Target sequence: MEPDPPRTARDRDRTRHALSDLVVAVFRLNGDLLAAGDTLVQDLGLTSARWQVLGAIALAPAPLPVAHIARNMGLARQSVQRLVGEMRADGLIRLAPNPHHRRAPLVAMTPRGAGAYRQAMARNALWSDGLTEGLAPEAVEAAAALLQGLQRRIGASHAAIASIAAEARQETPHETPHETPHETPHETPHETPHETPHETRQESRQETDR

Starting binder sequence: SPVEESQKRLVTALFKYWRALQNYQLAKGGAVNGSPEAQREVREAARDYERALQRMDEAADQYKRDR

The predicted pose of the binder on its target:
């Protein structure tokens, strides 16, 4: 393989700006997919969030406690616990004993929950066919590959991130040598959006439909 | 600088949007057969989400102009 030529400053800036645009698009698309999902499944007693819970159960090789479902959804455990409670009250899921952790019951679908999930997945297939009509398969594949490649690059960049943070700390040393850098009052924006191609409900579409 | 300021505003808007989206999704999931209180929570979360979306779009547009 021939080595890549060095990047010009102009090319580096262009790519940085394009990455910014991509990040905004990813955030927006996530919201749009979730809104669409809400519309798609609401008459099944589901929302995109409930659908994601059922999906986590369906795809797991073994029954899961709530904490694992929350990790899969990128959400706080207590919030998912409340959601699971409402789904249980509505007859979509049930709790089973966890022989490994008495205080962490396993979450399973009821027959009604499994039926709702199957119908949601059937509707997803139809909606996906319509959504992608007229798109070149190669374009969709290239976009997915780019996003997956960025995920791998971010994962590999942890050492570089740590070096940058350590260097910045040396410029403004802390008073205490044992300080942890995790005093953050903010949300964790890195909780993964669920990989669900159909969950976005278009709230803005409903408001702009005149 | 103007570009640094607009970039900071965009990053903040992205976090607020993500948080508002999560809150809205959770509220909707909890209110399917919900009380009037749960439905009020959905309406509040919807307004917060719509504001955060608008602010994210505005911040993104401003950053594109400044950069």
């Amino acid at each position: 393989m021939e080595p890549d030529p060095p990047r010009t400053a102009r090319d580096r800036d262009r790519t940085r700006h394009a990455l910014s645009d991509l990040v905004v698009a990813v955030f927006r698309l996530n919201g749009d997919l979730l809104a669409a999902g809400d519309t798609l499944v609401q008459d099944l007693g589901l929302t995109s969030a409930r659908w994601q819970v059922l999906g986590a159960i369906a795809l797991a090789p073994a029954p899961l406690p709530v904490a694992h479902i929350a990790r899969n959804m990128g959400l706080a455990r207590q919030s998912v616990q409340r959601l699971v409670g409402e789904m249980r009250a509505d007859g979509l899921i049930r709790l089973a004993p966890n022989p490994h952790h008495r205080r962490a019951p396993l979450v399973a679908m009821t027959p009604r929950g499994a039926g709702a999930y199957r119908q949601a997945m059937a509707r997803n297939a139809l909606w996906s066919d319509g959504l992608t009509e007229g798109l070149a398969p190669e374009a969709v594949e290239a976009a997915a590959a780019l996003l997956q490649g960025l995920q791998r690059r971010i994962g590999a960049s942890h050492a570089a991130i740590a070096s940058i943070a350590a260097e910045a700390r040396q410029e403004t040393p802390h008073e205490t040598p044992h300080e942890t850098p995790h005093e953050t009052p903010h949300e964790t924006p890195h909780e993964t959006p669920h990989e669900t191609p159909h969950e976005t409900r278009q709230e803005s579409r409903q408001e702009t439909d005149r | 600088s103007p570009v640094e300021e607009s970039q900071k505003r965009l990053v903040t808007a992205l976090f607020k949007y993500w948080r508002a989206l999560q809150n809205y999704q959770l509220a909707k999931g909890g209110a399917v057969n919900g009380s009037p209180e749960a439905q009020r929570e959905v309406r509040e979360a919807a307004r917060d989400y719509e504001r955060a979306l608008q602010r994210m779009d505005e911040a993104a547009d401003q950053y594109k102009r400044d950069r």

The target is a MarR family DNA-binding transcriptional regulator from Methylobacterium, and the binder is a 67-residue miniprotein with two helices. The site is mostly helical, running from the target's H17 past V24, F27 and L34 toward R50, R82 and D90. The binder's first helix supplies most of the starting contacts, while its second reaches the target's V24, R28 and R82. Every structure and outcome here is a computer prediction of binding, and none is measured.

What happens with L to V at position 14 and F to M at position 15? The pair comes out level with the starting design in the prediction, so the parent sequence stays. In the first helix, L14 lies against the target's V24 and F27, whereas the shorter valine reaches only F27. Position 15 has no steady contact either way.

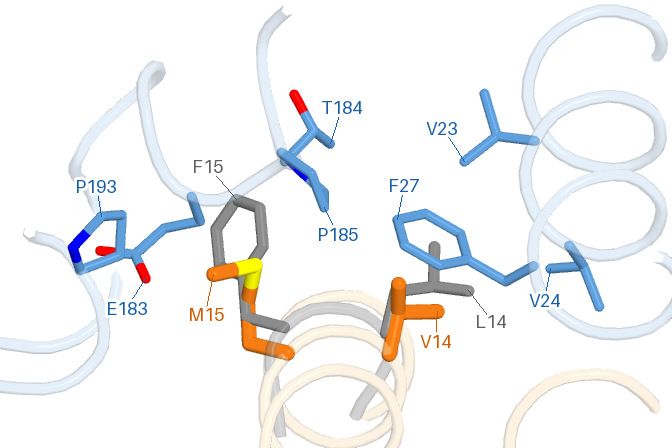
L to V at position 14 and F to M at position 15 near the target's V24 and F27, with old side chains gray, new ones orange and target residues blue. The close-ups each come from a single predicted structure, whose polar contacts are dashed; the description keeps to bonds found in a majority of the models.

How does L to K at position 53 fare? This swap is computed to be about neutral and is not kept. The second-helix leucine rests on the target's R28, while lysine forms a salt bridge with the target's D32. One interaction may simply offset the other.

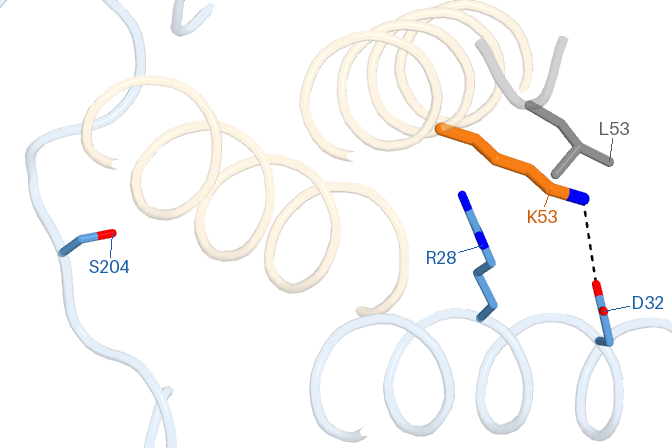
L to K at position 53, with the target's R28 and D32.

What about Y to Q at position 17, Q to L at position 25 and A to I at position 60? The trio underperforms in silico. Binder Y17 packs against the target's F27 and hydrogen-bonds to its backbone, but glutamine only grazes it. L25 adds the target's S48 and A49 to its L34 contact, and I60 stays on the target's V24. The thinner contact with F27 may contribute, though no swap is tested alone.

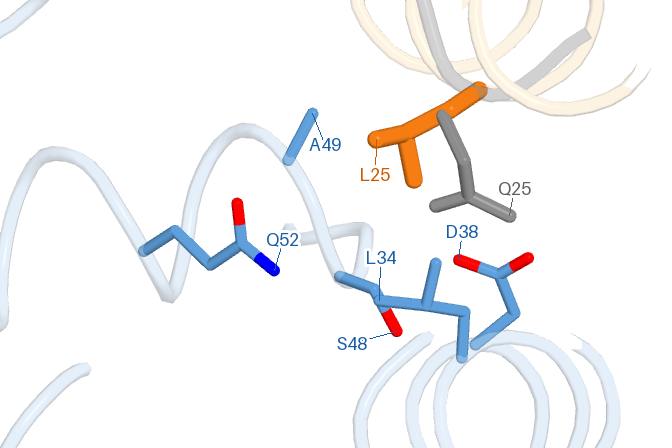
Q to L at position 25, with the target's L34, S48 and A49.

What follows from G to E at position 29 with D to E at position 57? The design comes out far behind in the prediction, with no reliable bound arrangement. In the parent sequence, G29 makes a backbone hydrogen bond to the target's R50, and D57 forms a salt bridge with the target's R28. Replacing glycine adds both bulk and charge, making it the likelier culprit.

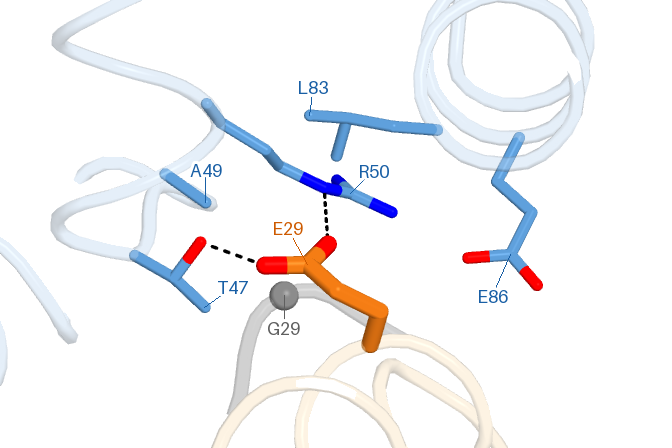
G to E at position 29, with the target's A49, R50 and E86.

How do Y to L at position 17, R to K at position 19 and G to A at position 29 compare? They perform about as well as the parent sequence in silico and are set aside. Binder A29 retains the bond to the target's R50, so a methyl group seems to fit. L17 loses the hydrogen bond and most of the contact with the target's F27, suggesting that these are not essential. Position 19 has no steady partner.

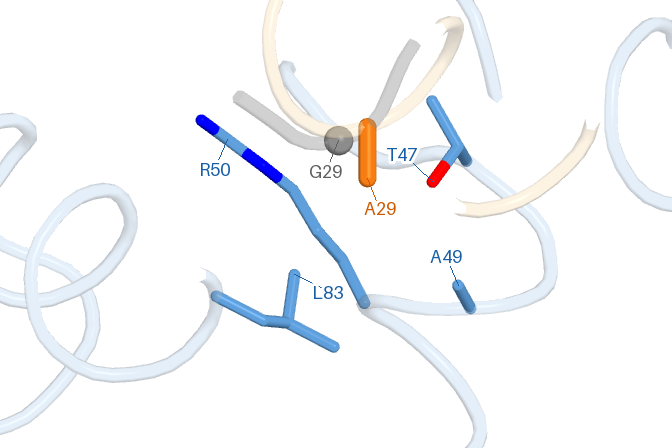
G to A at position 29, with the target's T47, A49 and R50.

What comes of K to R at position 28, Y to W at position 49 and E to D at position 50? The prediction is essentially unchanged, as is the parent sequence. Binder R28 preserves lysine's salt bridge to the target's D38 and also touches T47. W49 settles against the target's G31, which tyrosine only brushes, and position 50 remains out of contact.

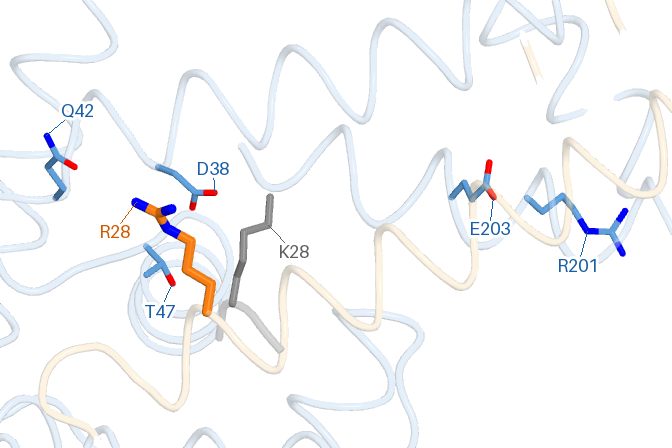
K to R at position 28, with the target's D38 and T47.

What does G to N at position 30 do? It is computed to be strongly favorable and gives the new parent sequence. Glycine, at the end of the first helix, scarcely meets the target's L83 and E86. Asparagine packs against the target's R82, and the binder shifts so that its L26 meets the target's L75. A neutral polar side chain plausibly fills space here while suiting the charged surroundings.

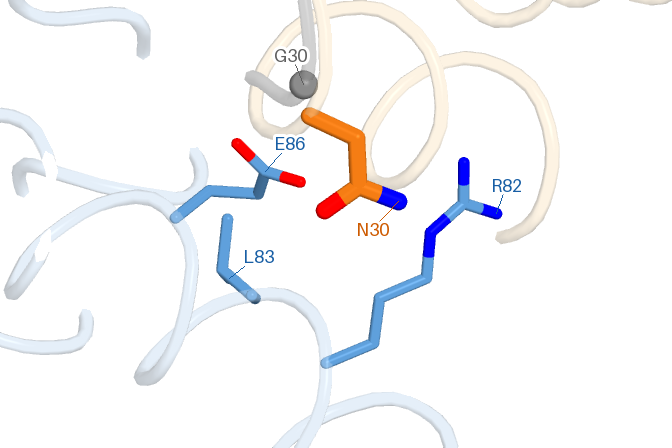
G to N at position 30, with the target's R82, L83 and E86.

And N to R at position 30 with V to D at position 32? This pair underperforms badly in silico. Binder R30 touches the target's R82 and E86, bringing two positive side chains together. In the binder's loop, D32 gains a salt bridge to the target's R50 but sits near the negative D90. The salt bridge from binder E41 to the target's R82 also disappears. Repulsion at either position could explain the drop.

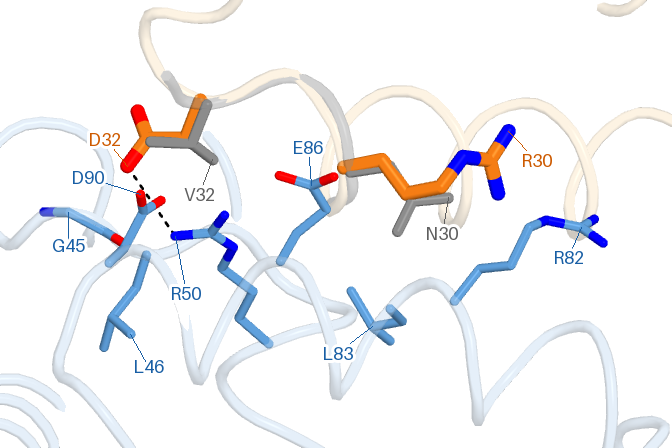
N to R at position 30 and V to D at position 32, with the target's R50, R82, E86 and D90.

What is the effect of R to H at position 19, Q to L at position 22 and G to D at position 29? The combination is computed to be highly unfavorable, and its placement on the target becomes uncertain. Leucine cannot make the side-chain hydrogen bond that Q22 offers the target's G74 backbone. Both acids tried at position 29 now accompany the loss of a dependable pose, hinting that this spot tolerates little bulk or negative charge.

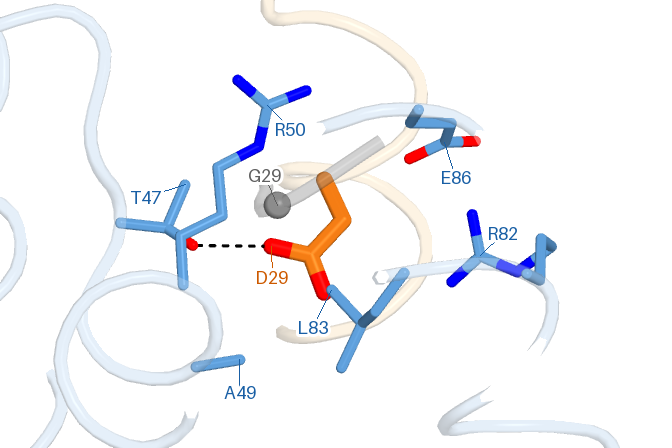
G to D at position 29, with the target's R50, R82 and E86.

Where does R to H at position 19 with E to D at position 41 land? It comes out about even in the prediction and is not adopted. Binder D41, although shorter than glutamate, still forms the salt bridge to the target's R82. H19 has no lasting contact and seems an unlikely cause of the previous trial's decline.

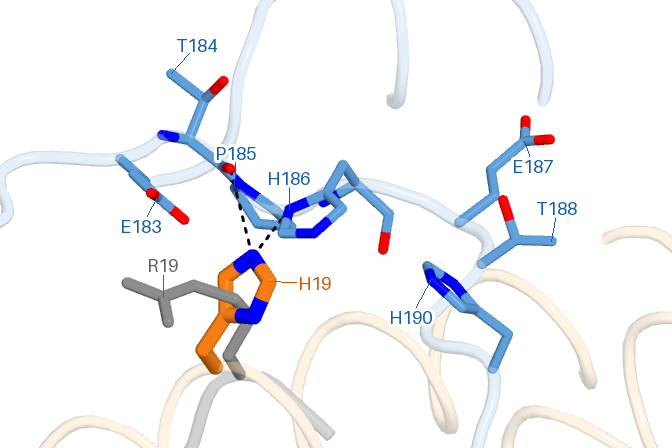
R to H at position 19, with the target's E183, H186 and E187.

How do L to W at position 21 and D to L at position 57 perform? They come out a long way behind in the prediction. Binder L21 fits against the target's G31 and L34, while the bulkier tryptophan meets the target's N30 and L34. L57 touches the target's R28 but cannot pair with its charge. Binder W18 and M56 also lose their contacts, so crowding, the missing salt bridge or both may be responsible.

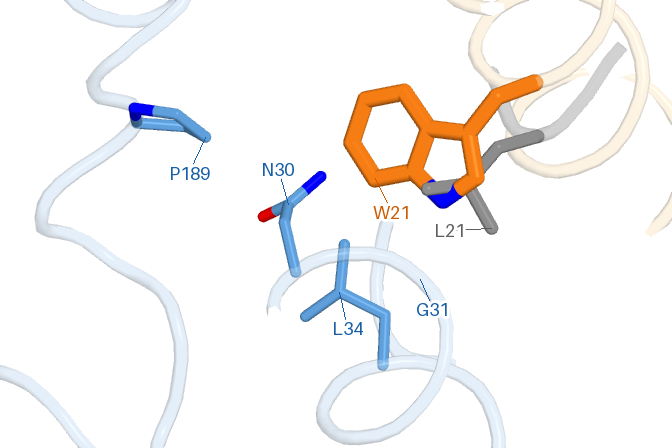
L to W at position 21, with the target's N30, G31 and L34.

What about Q to F at position 7, R to D at position 19 and Y to F at position 49? These swaps outperform the parent sequence in silico, and all are carried forward. Binder F7 just skims the target's S20, D19 has no steady partner, and F49 gives up tyrosine's faint touch on the target's G31. The contacts do not explain the gain.

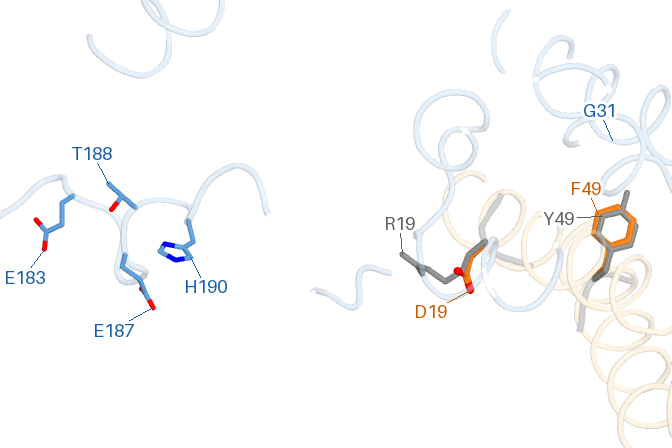
R to D at position 19 and Y to F at position 49, with the target's G31, E183 and E187.

What happens with Y to W at position 17? The swap is computed to be unfavorable. Tryptophan packs against the target's F27 and G31 but loses the hydrogen bond to F27's backbone. Binder L53 and A60 also come away from the target's R28 and V24. Since leucine is tolerated here without that bond, the larger ring may be displacing the second helix.

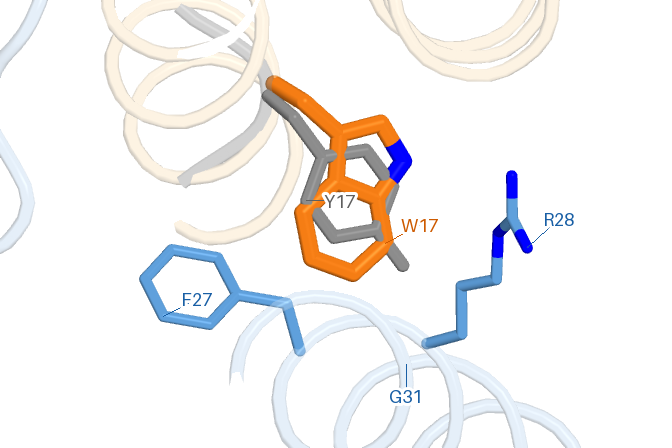
Y to W at position 17, with the old binder laid onto the new pose and the target's F27, R28 and G31 shown.

How about Q to K at position 25 with N to T at position 30? The pair comes out behind in the prediction. Binder K25 keeps the target's L34, adds A49 and hydrogen-bonds to Q52. T30 lies against the target's R82 and L83, whereas asparagine in the parent sequence meets R82 and E86. The salt bridge from binder E41 to R82 is lost again, which may outweigh the additions.

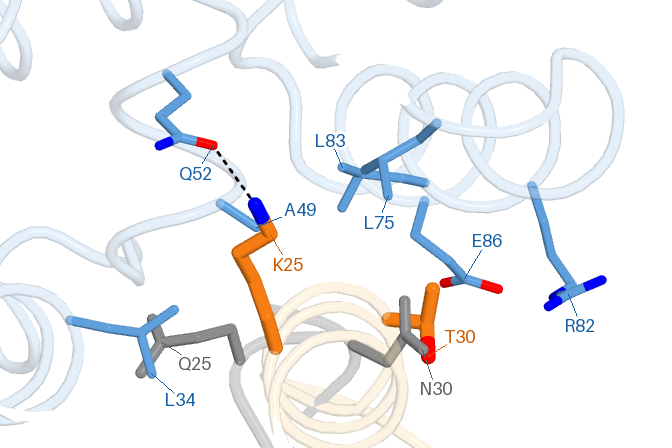
Q to K at position 25 and N to T at position 30, with the target's L34, Q52, R82 and L83.

What results from V to E at position 3 and W to N at position 18? Together they are computed to be favorable, and this design becomes the parent sequence. Near the start of the first helix, E3 hydrogen-bonds to the target's H17, where valine has no steady contact. N18 still packs against the target's F27 despite its smaller size. The new bond may help, but the trial cannot separate the swaps.

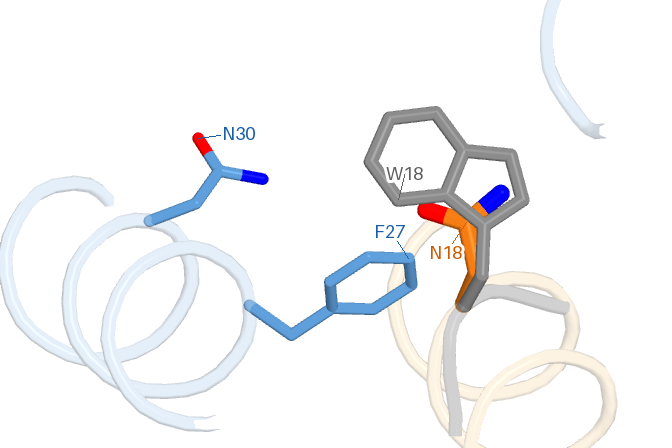
W to N at position 18, with the target's F27 and N30.

How do P to A at position 2, R to Q at position 51 and M to L at position 56 fare? They make little difference in silico and are left out. Positions 2 and 51 have no steady contact before or after, and L56 takes over methionine's hydrophobic packing against the target's R28.

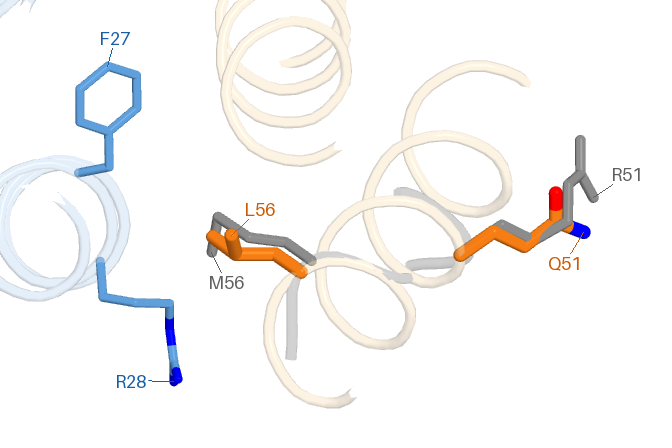
M to L at position 56 and R to Q at position 51, with the target's F27 and R28.

What follows from L to N at position 21, N to P at position 30 and E to S at position 41? The design underperforms by a wide margin in silico. Binder N21 hardly reaches the target's N30 and L34, P30 leaves the target's R82 and only brushes E86, and S41 forfeits the salt bridge to R82. Proline may also distort the helix end. Any of these changes could contribute.

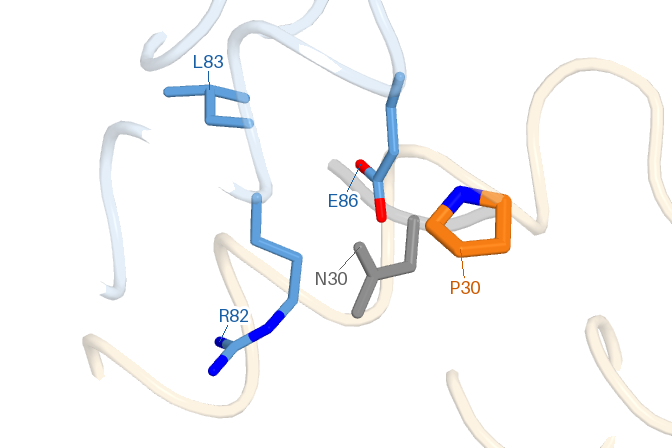
N to P at position 30, with the target's R82, L83 and E86.

And F to Y at position 15 with N to Y at position 30? The result is roughly a tie in the prediction, so the parent sequence stands. Binder Y30 packs against the target's R82 and L83 and hydrogen-bonds to the S79 backbone, while binder L26 loses the target's L75. Position 15 stays out of contact. There is apparently room at position 30 for a large neutral side chain.

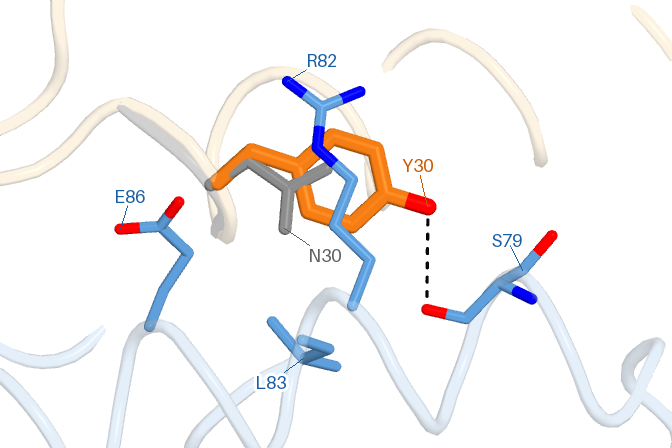
N to Y at position 30, with the target's S79, R82 and L83.

The best design overall comes out far ahead of the start in the prediction, with a confidently modelled interface. It carries E3, F7, N18, D19, N30 and F49.

Final binder sequence: SPEEESFKRLVTALFKYNDALQNYQLAKGNAVNGSPEAQREVREAARDFERALQRMDEAADQYKRDR

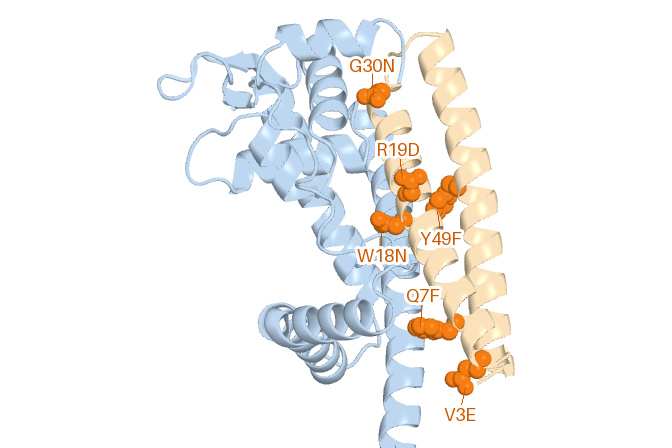
The final complex, with the target pale blue, the binder pale orange and side chains that differ from the start as orange spheres.

For this target, the predictions favor a hydrophobic strip of binder L10, L14 and L21 along the target's V24, F27, G31 and L34, with tyrosine or leucine at position 17. They favor glycine or alanine at position 29, and asparagine or tyrosine at position 30 beside the target's R82. Asparagine there is the only gain traced to a single swap, while E3, which reaches the target's H17, arrives as part of a favorable pair.

The preferred designs also keep complementary charges: a positive residue at position 28 for the target's D38, acids at 41 and 57 for its R82 and R28, and binder R67 for its D21. The predictions argue against tryptophan at position 17. Less certainly, because these swaps come in groups, they also disfavor acids at 29, tryptophan or asparagine at 21, arginine, threonine or proline at 30, and like charges placed near the target's R82 or D90.